# Nanobody substitutions against a Streptomyces secreted protein

The nanobody covers a mixed surface on its target, a secreted protein or lipoprotein from Streptomyces. A largely polar helical face lies beside a patch of aromatic and aliphatic side chains, bordered by strands and loops. All structures here are computed, and each change in binding comes from a prediction model's rating of the interface, not from measurement.

Target sequence: MTRTPTKNRWRKLAFACAVSALAVGCTTNEPTSQKPPTTPPTSTPTTAPPKTEAPADPVETAKKEAIATYLSHWKEAEKRYADKAGKAGDLKKYAAAAALAQVETDSANLRKKNAVILGTVTVDNPAATSADINRKIPNVIILSCLDVSRWTVTDTDTQKPAALPKNRLLRYAIKATVEKWPEGWRVIRDEPQGKKC

Starting nanobody (VHH): QVQLQESGGGLVQAGGSLRLSCAAAGRTFALYQMGWFRQAPGKEREFVGTMFLRTGATYYADSVKGRFIISRDNAKNTVYLQMNSLKPEDTAVYYCAATFLHNPYFMFYDYWGQGTQVTVSS

Predicted starting complex, target first:
């Protein structure tokens, strides 16, 4: 990165910026299925339930649902980041507030620089470090290792990968806040912690 | 637009310390990171460290970790680089940089200062 913001900037930007400016998360109507156990198909014959499960602990249920929401958020974010039209990915289904704005802003900024991101995200070892289900709006805090090492920033005009700084974080600690809204859980904040993991 | 101005460079003996400042002006409320890069003669510009402005968390290149500390003064929109235990290898022009991009994978910085020279004599 031998750069000053000079007329060589475009060459740097081409390599730094396969960029594009602007992301994902939204929603379609996928209700979580953490709903009650699958209603057995009713039918005939009436049989004893095939399995008996202990009642779920509401705190553990909230943690599981929040983590599932966070994973789904990143699946939608991947779609938005990869789409040069800026339309793919149902971000609002799983994200809101700062988390939604973060993906929309970053992906849109990349698209303005004629770039998209191809590749997948892995959310490693998501751990619900707190859950408070006794609030008006229940929330869960999740600490994860986010692995974006398989991402490639691609220039949409040339189809070539952009060069990115060597010191960039490829796996990093990230803290998410997920809230239970009436329509389902939503990631409302997703904060890189500035630490490798 | 954001304007960045570095200050605090100079000549110092090996083992000494310097503190660089980067004052930010303009549309600073949306900045996500402010950080430091350096460029030694004949070498490419390299990352030194950054601060994630929303959380205050910091991240450093291995070559400076433990010796350099980034801090900030929000009232002055200023980020500092405290450089301790300086070595001749730390001699470089130091640049402040900032970005609105939230994901640290990019580390793409849109705004740059003009640089301040740091020279560490043996």
């Amino acid at each position: 990165m031998t750069r000053t913001p000079t007329k060589n900037r475009w060459r740097k930007l081409a390599f730094a910026c396969a960029v594009s400016a602007l992301a994902v998360g939204c929603t379609t109507n996928e209700p979580t299925s953490q709903k009650p156990p699958t209603t057995p198909p009713t039918s005939t014959p009436t049989t004893a339930p095939p399995k008996t499960e202990a009642p779920a602990d509401p705190v553990e249920t909230a943690k599981k649902e929040a983590i599932a929401t966070y994973l789904s958020h990143w699946k939608e974010a991947e779609k938005r980041y990869a789409d040069k039209a800026g339309k793919a990915g149902d971000l609002k289904k799983y994200a809101a507030a700062a988390a939604l704005a973060q993906v929309e802003t970053d992906s849109a900024n990349l698209r303005k620089k004629n770039a998209v991101i191809l590749g997948t995200v892995t959310v490693d070892n998501p751990a619900a470090t707190s859950a408070d289900i006794n609030r008006k709006i229940p929330n869960v805090i999740i600490l994860s290792c986010l692995d974006v090492s398989r991402w490639t920033v691609t220039d949409t005009d040339t189809q070539k990968p952009a060069a990115l700084p060597k010191n960039r974080l490829l796996r990093y600690a990230i803290k998410a806040t997920v809230e239970k809204w009436p329509e389902g859980w939503r990631v409302i904040r997703d904060e890189p912690q500035g630490k490798k993991c | 637009q954001v304007q960045l101005q570095e200050s605090g460079g100079g000549l110092v003996q090996a083992g000494g310390s310097l503190r660089l400042s980067c004052a930010a002006a303009g549309r600073t409320f949306a900045l996500y990171q402010m950080g430091w890069f350096r460029q030694a003669p004949g070498k490419e510009r390299e990352f030194v460290g950054t601060m994630f402005l929303r959380t205050g968390a910091t991240y450093y290149a291995d070559s400076v970790k433990g010796r350099f500390i980034i801090s900030r003064d929000n009232a002055k929109n200023t980020v500092y680089l405290q450089m301790n235990s300086l070595k001749p290898e730390d001699t470089a022009v130091y640049y402040c940089a900032a970005t609105f991009l939230h994901n640290p994978y990019f580390m793409f910085y849109d705004y740059w200062g003009q640089g301040t020279q740091v020279t560490v004599s043996s």

Numbering is sequential along each chain and follows no antibody scheme. Each mutant is built on, and compared with, the best design so far, called the template.

## N103I + Y105E

In CDR3, N103 hydrogen-bonds to target D106 and Y172. Y105 lies among target V148, W151, L164, R168 and L170 and hydrogen-bonds to the W151 backbone. The mutant is inferior by the score. In a shifted pose, I103 meets target Y81, D106 and W151, while E105 has only a salt bridge to R168, probably a poor exchange for the ring's packing.

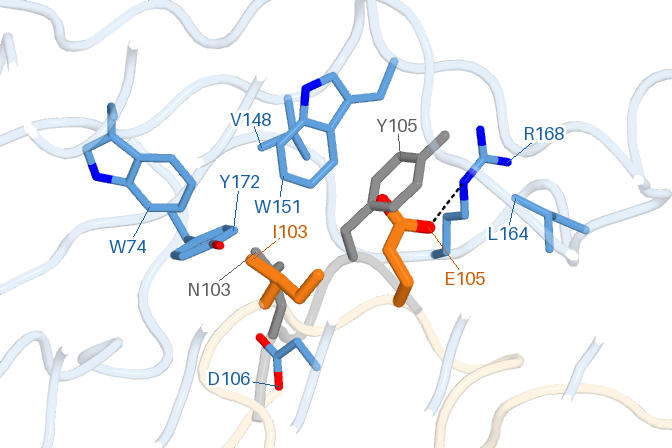
Y105E and N103I near target D106, W151 and R168, with old side chains gray, new ones orange and target residues blue. These views use one predicted model apiece and draw its polar contacts as dashes; the description keeps to bonds found in a majority of the models.

## F52S + F106Y

F52 in CDR2 rests against target P192 and G194, and F106 in CDR3 against L110, I117 and V153. The score is essentially unchanged, so the template stays. S52 makes no lasting contact, and Y106 touches target I117 and W151. The pose moves, and new contacts, including a salt bridge from binder D62 to target K196, may offset the losses.

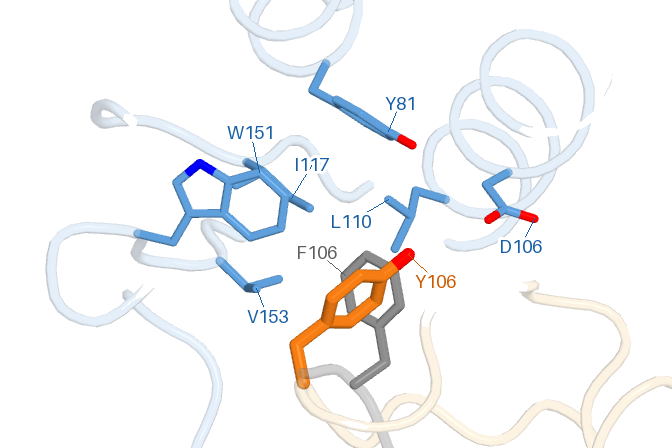
F106Y with target L110, I117, W151 and V153.

## A57V + L101F

A57 in CDR2 grazes target Q193, and L101 in CDR3 touches only target D106. By the model, this mutant is more likely to bind, and it becomes the template. The pose adjusts, with V57 settling against Q193 and F101 spanning target D106, N109, L110 and K113. Broader coverage of the helix plausibly helps, though either substitution could contribute.

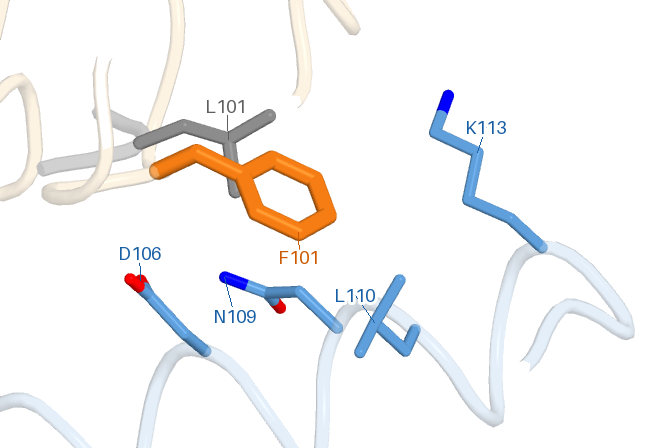
L101F with target D106, N109, L110 and K113.

## H102D + Y105E

Binder H102 touches target Q102 and T105 and hydrogen-bonds to D106, while Y105 occupies the site around target W151. The mutant is far inferior by the score, and the model cannot place it reliably. A carboxylate beside acidic D106 and another in a largely nonpolar site are both likely liabilities.

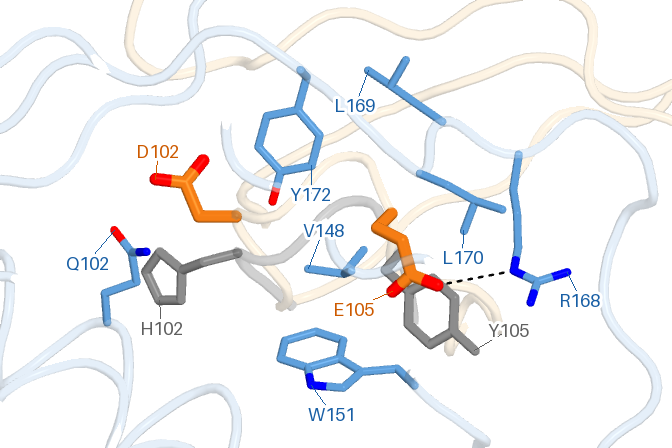
Y105E and H102D with target Q102, W151 and R168.

## F101R + Y111R

Binder F101 covers the target helix from D106 to K113, whereas Y111 has no stable partner. Predicted binding becomes much less likely. No dependable pose emerges, but R101 would replace ring packing with a positive charge near target K113. An indirect effect of Y111R is also possible.

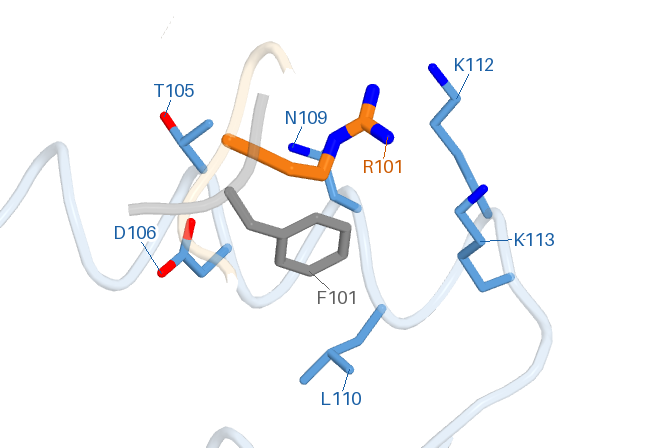
F101R laid onto the template's pose, near target D106, L110 and K113.

## P104Q + F108G

In CDR3, P104 sits against target Y172 and P192, and F108 against L110, K113, A115 and V153. By the score the pair is far inferior, and its placement is uncertain. Besides removing nonpolar surface, losing a proline and gaining a glycine may loosen the loop.

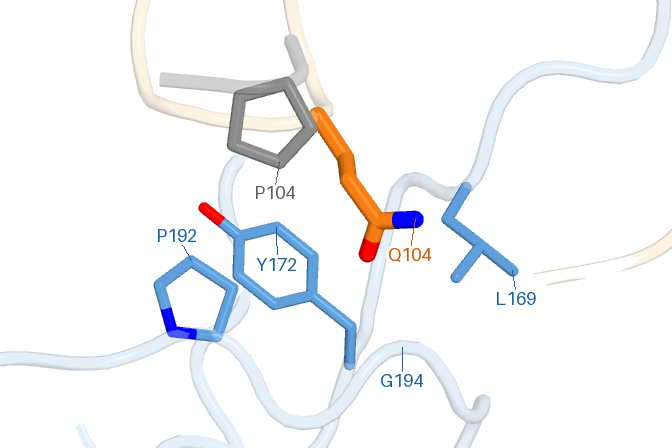
P104Q with target L169, Y172 and P192.

## Y59E + F101L

Y59 in CDR2 contacts target L169, P192 and G194. F101, on the target helix, returns here to its starting leucine. The model rates this mutant less likely to bind. In an altered pose, E59 touches L169 and hydrogen-bonds to the target K196 backbone. L101 keeps target D106 and L110 but loses N109 and K113, which suggests that the ring's reach matters.

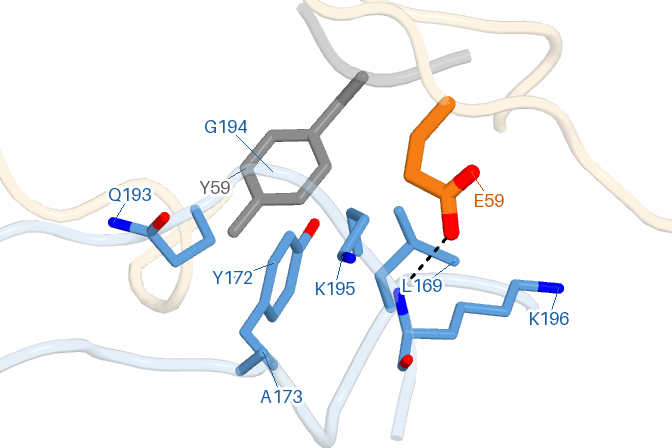
Y59E with target L169, G194 and K196.

## Y59T + F106H

Binder Y59 leans on target L169, P192 and G194, while F106 nestles among Y81, D106, L110, I117 and W151. The result is inferior by the score. The binder shifts, and T59 retains L169 and hydrogen-bonds to the G194 backbone. H106 reaches only target D106 and I117, and is probably too polar for this hydrophobic patch.

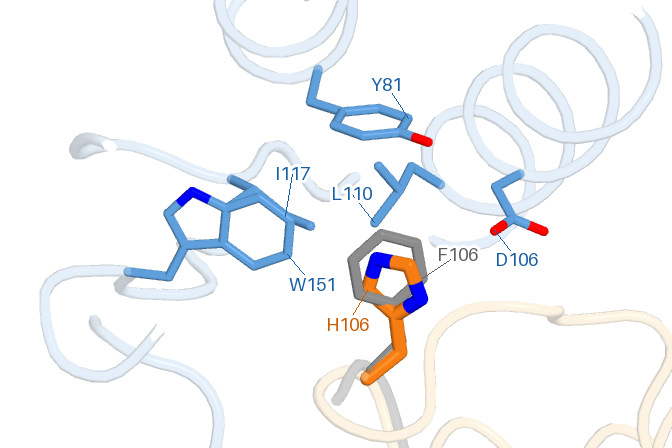
F106H with target Y81, D106, L110, I117 and W151.

## Y59N + F106D

The same binder residues change: Y59 beside target L169, and F106 in the patch around target I117. Binding is far less likely, by the model, which finds no trustworthy arrangement. The new aspartate would put a charge among hydrophobic groups and next to the target's own D106, a likely penalty.

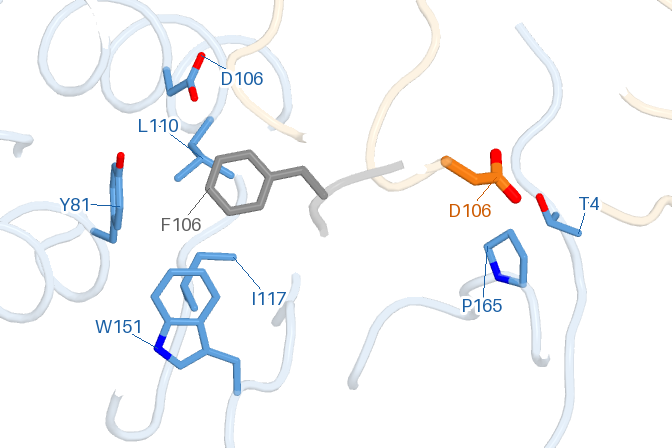
F106D laid onto the template's pose, near target D106, I117 and W151.

## Y105W + F106L

Binder Y105 and F106 fill neighboring sites that share target W151. This mutant is on a par with the template and is not carried forward. W105 contacts target V148, W151 and V153, L106 keeps I117, and binder F108 gains target L164. Hydrophobic bulk apparently suffices here, even without the tyrosine's hydrogen bond.

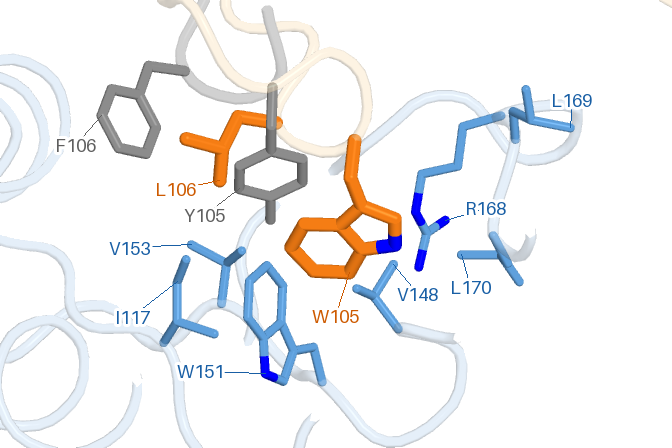
Y105W and F106L with target I117, V148, W151 and V153.

## Y59I + Y109F

Binder Y59 meets target L169, P192 and G194, and Y109 has no persistent contact. Predicted binding is about as likely as before, and the template stays. I59 holds only L169 in a shifted pose, and F109 remains unengaged. A nonpolar contact with L169 may be most of what position 59 needs.

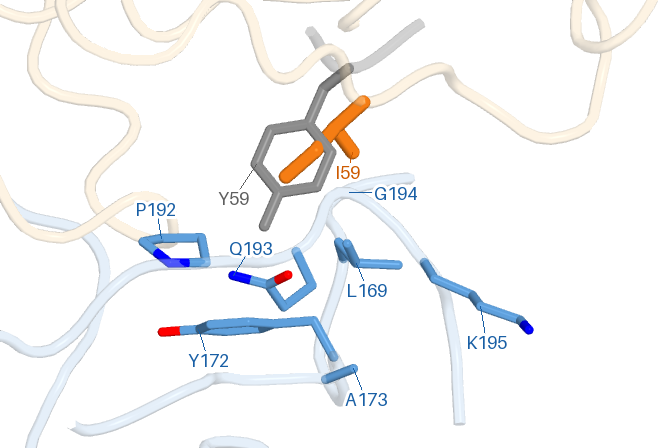
Y59I with target L169, P192 and G194.

## N103L + Y105D

Binder N103 hydrogen-bonds to target D106 and Y172, and Y105 fills the site between V148, W151 and L164. The score puts this mutant far below the template. The pose changes, with L103 touching only target W151 and D105 just brushing W151, R168 and L169. A short, charged side chain probably cannot stand in for the ring, and the lost hydrogen bonds may add to the cost.

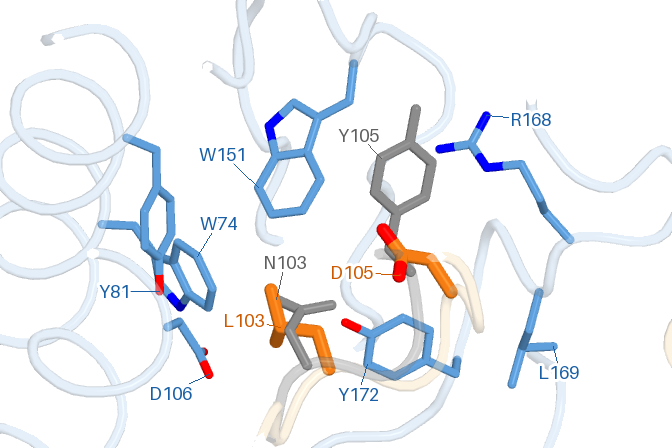
Y105D and N103L with target D106, W151, R168 and Y172.

## F100K + P104H

Binder F100 skims target T105, D106 and N109, while P104 rests on Y172 and P192. The mutant is much less likely to bind, by the model, and has no reliable pose. Histidine may fit poorly in the proline's place, but the effect of the lysine cannot be separated out.

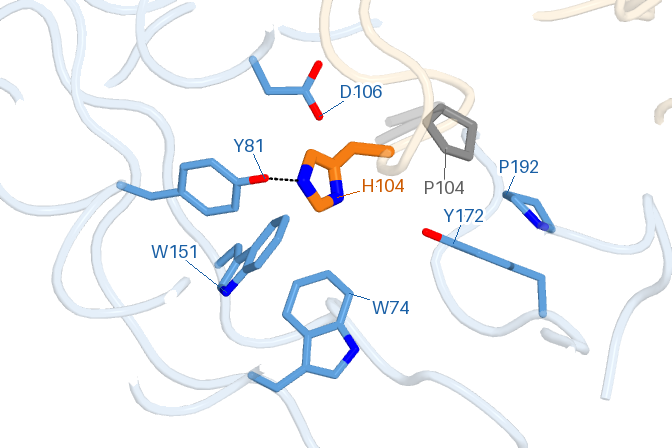
P104H with target W151, Y172 and P192.

## T58A + F101H

T58 in CDR2 makes slight contact with target G194, and F101 stretches along the target helix. By the score, the mutant is inferior. The binder moves and A58 has no stable contact. H101 touches target T105 and hydrogen-bonds to D106 but gives up N109, L110 and K113, so the polar bond seems not to repay the lost packing.

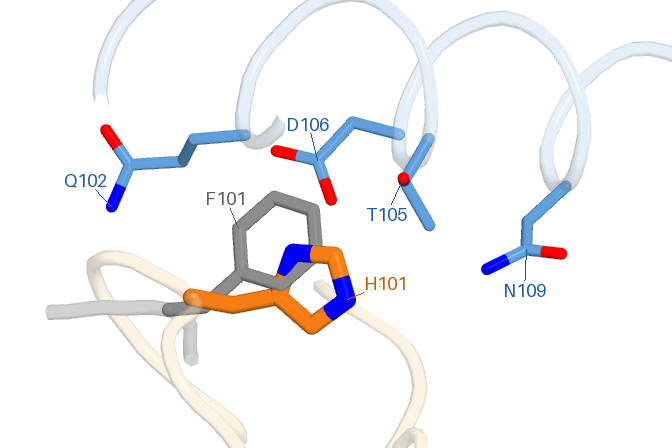
F101H near target T105, D106 and N109, with the template binder laid onto the new pose.

## F101H + H102D

Binder F101 and H102 both lie on the target helix, where H102 hydrogen-bonds to D106. This pair is far inferior by the score and cannot be placed with confidence. Since F101H costs less when paired with T58A, repulsion between the new aspartate and target D106 is a plausible extra burden.

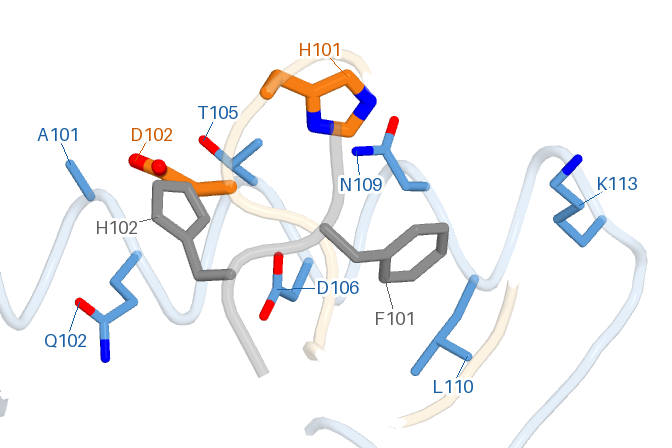
F101H and H102D laid onto the template's pose, near target Q102, D106 and K113.

## P104L + Y105M

Binder P104 contacts target Y172 and P192, and Y105 sits beside target W151. The model makes binding less likely. The contacts rearrange: L104 enters the patch of target Y81, L110, I117 and W151, M105 moves to P192, and binder H102 loses a hydrogen bond to target D106. The proline and aromatic ring may together keep the loop in register.

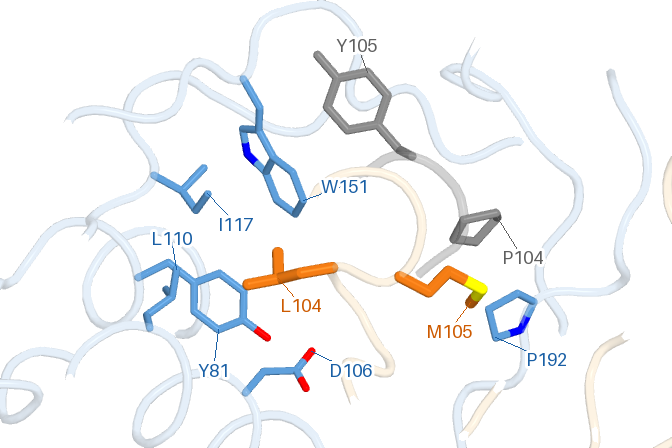
Y105M and P104L near target Y81, W151 and P192, with the template binder laid onto the new pose.

## F100P + M107A

Binder F100 only skims the target helix, and M107 lies against target P165 and R168. The mutant is superior by the score and becomes the template. The P100 backbone hydrogen-bonds to target N109, A107 grazes P165 and N167, and binder P104 gains a main-chain hydrogen bond with target L169. Proline may favor a useful loop shape, or alanine may make room for a closer approach.

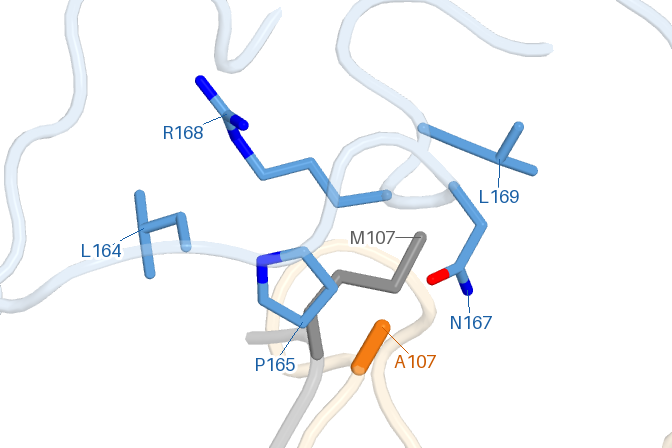
M107A with target P165, N167 and R168.

## N103F + Y105P

The backbone of binder N103 hydrogen-bonds to target D106, and Y105 still fills its site beside target W151. This mutant is inferior to the new template by the score. In a shifted pose, F103 contacts target Y81, D106, I117 and W151, but P105 touches only L169, and the bond from binder P100 to target N109 disappears. Vacating the tyrosine's site probably outweighs the added ring.

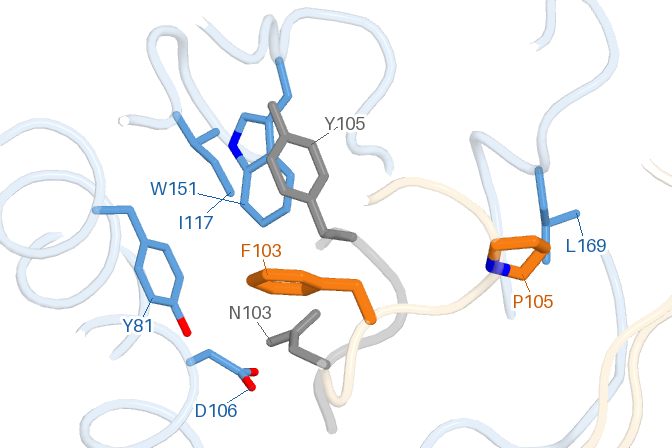
Y105P and N103F near target Y81, W151 and L169, with the template binder laid onto the new pose.

## A57V + F100P + L101F + M107A

The best design overall carries these four substitutions and is far superior to the starting nanobody by the score. Its interface is predicted with confidence.

Final sequence: QVQLQESGGGLVQAGGSLRLSCAAAGRTFALYQMGWFRQAPGKEREFVGTMFLRTGVTYYADSVKGRFIISRDNAKNTVYLQMNSLKPEDTAVYYCAATPFHNPYFAFYDYWGQGTQVTVSS

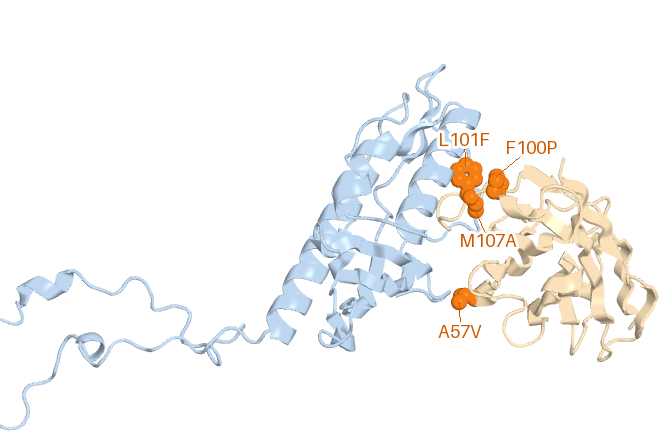
The final complex, with the target pale blue, the binder pale orange and side chains that differ from the start as orange spheres.

## What this target wants from a binder

The predictions favor an interface carried by CDR3, although substitutions come in pairs, so single-position preferences are inferences. Along the target helix, they favor phenylalanine at binder position 101 and histidine at 102, hydrogen-bonded to target D106. Binder F108 and D110 add packing and a salt bridge at target K113.

Around target W151, the model prefers a large aromatic at binder position 105 (tyrosine or tryptophan) and a hydrophobic side chain at 106 (phenylalanine, with tyrosine or leucine tolerated). It also favors keeping P104 and combining P100 with A107, possibly for loop shape. N103 changes only alongside Y105, so its own importance is unresolved. In CDR2, tyrosine or isoleucine at 59 suits target L169, and V57 adds contact with target Q193.

The predictions argue against acidic residues at binder positions 102, 105 and 106, against smaller or charged residues at 101, and against trading broad nonpolar packing for an isolated hydrogen bond or salt bridge.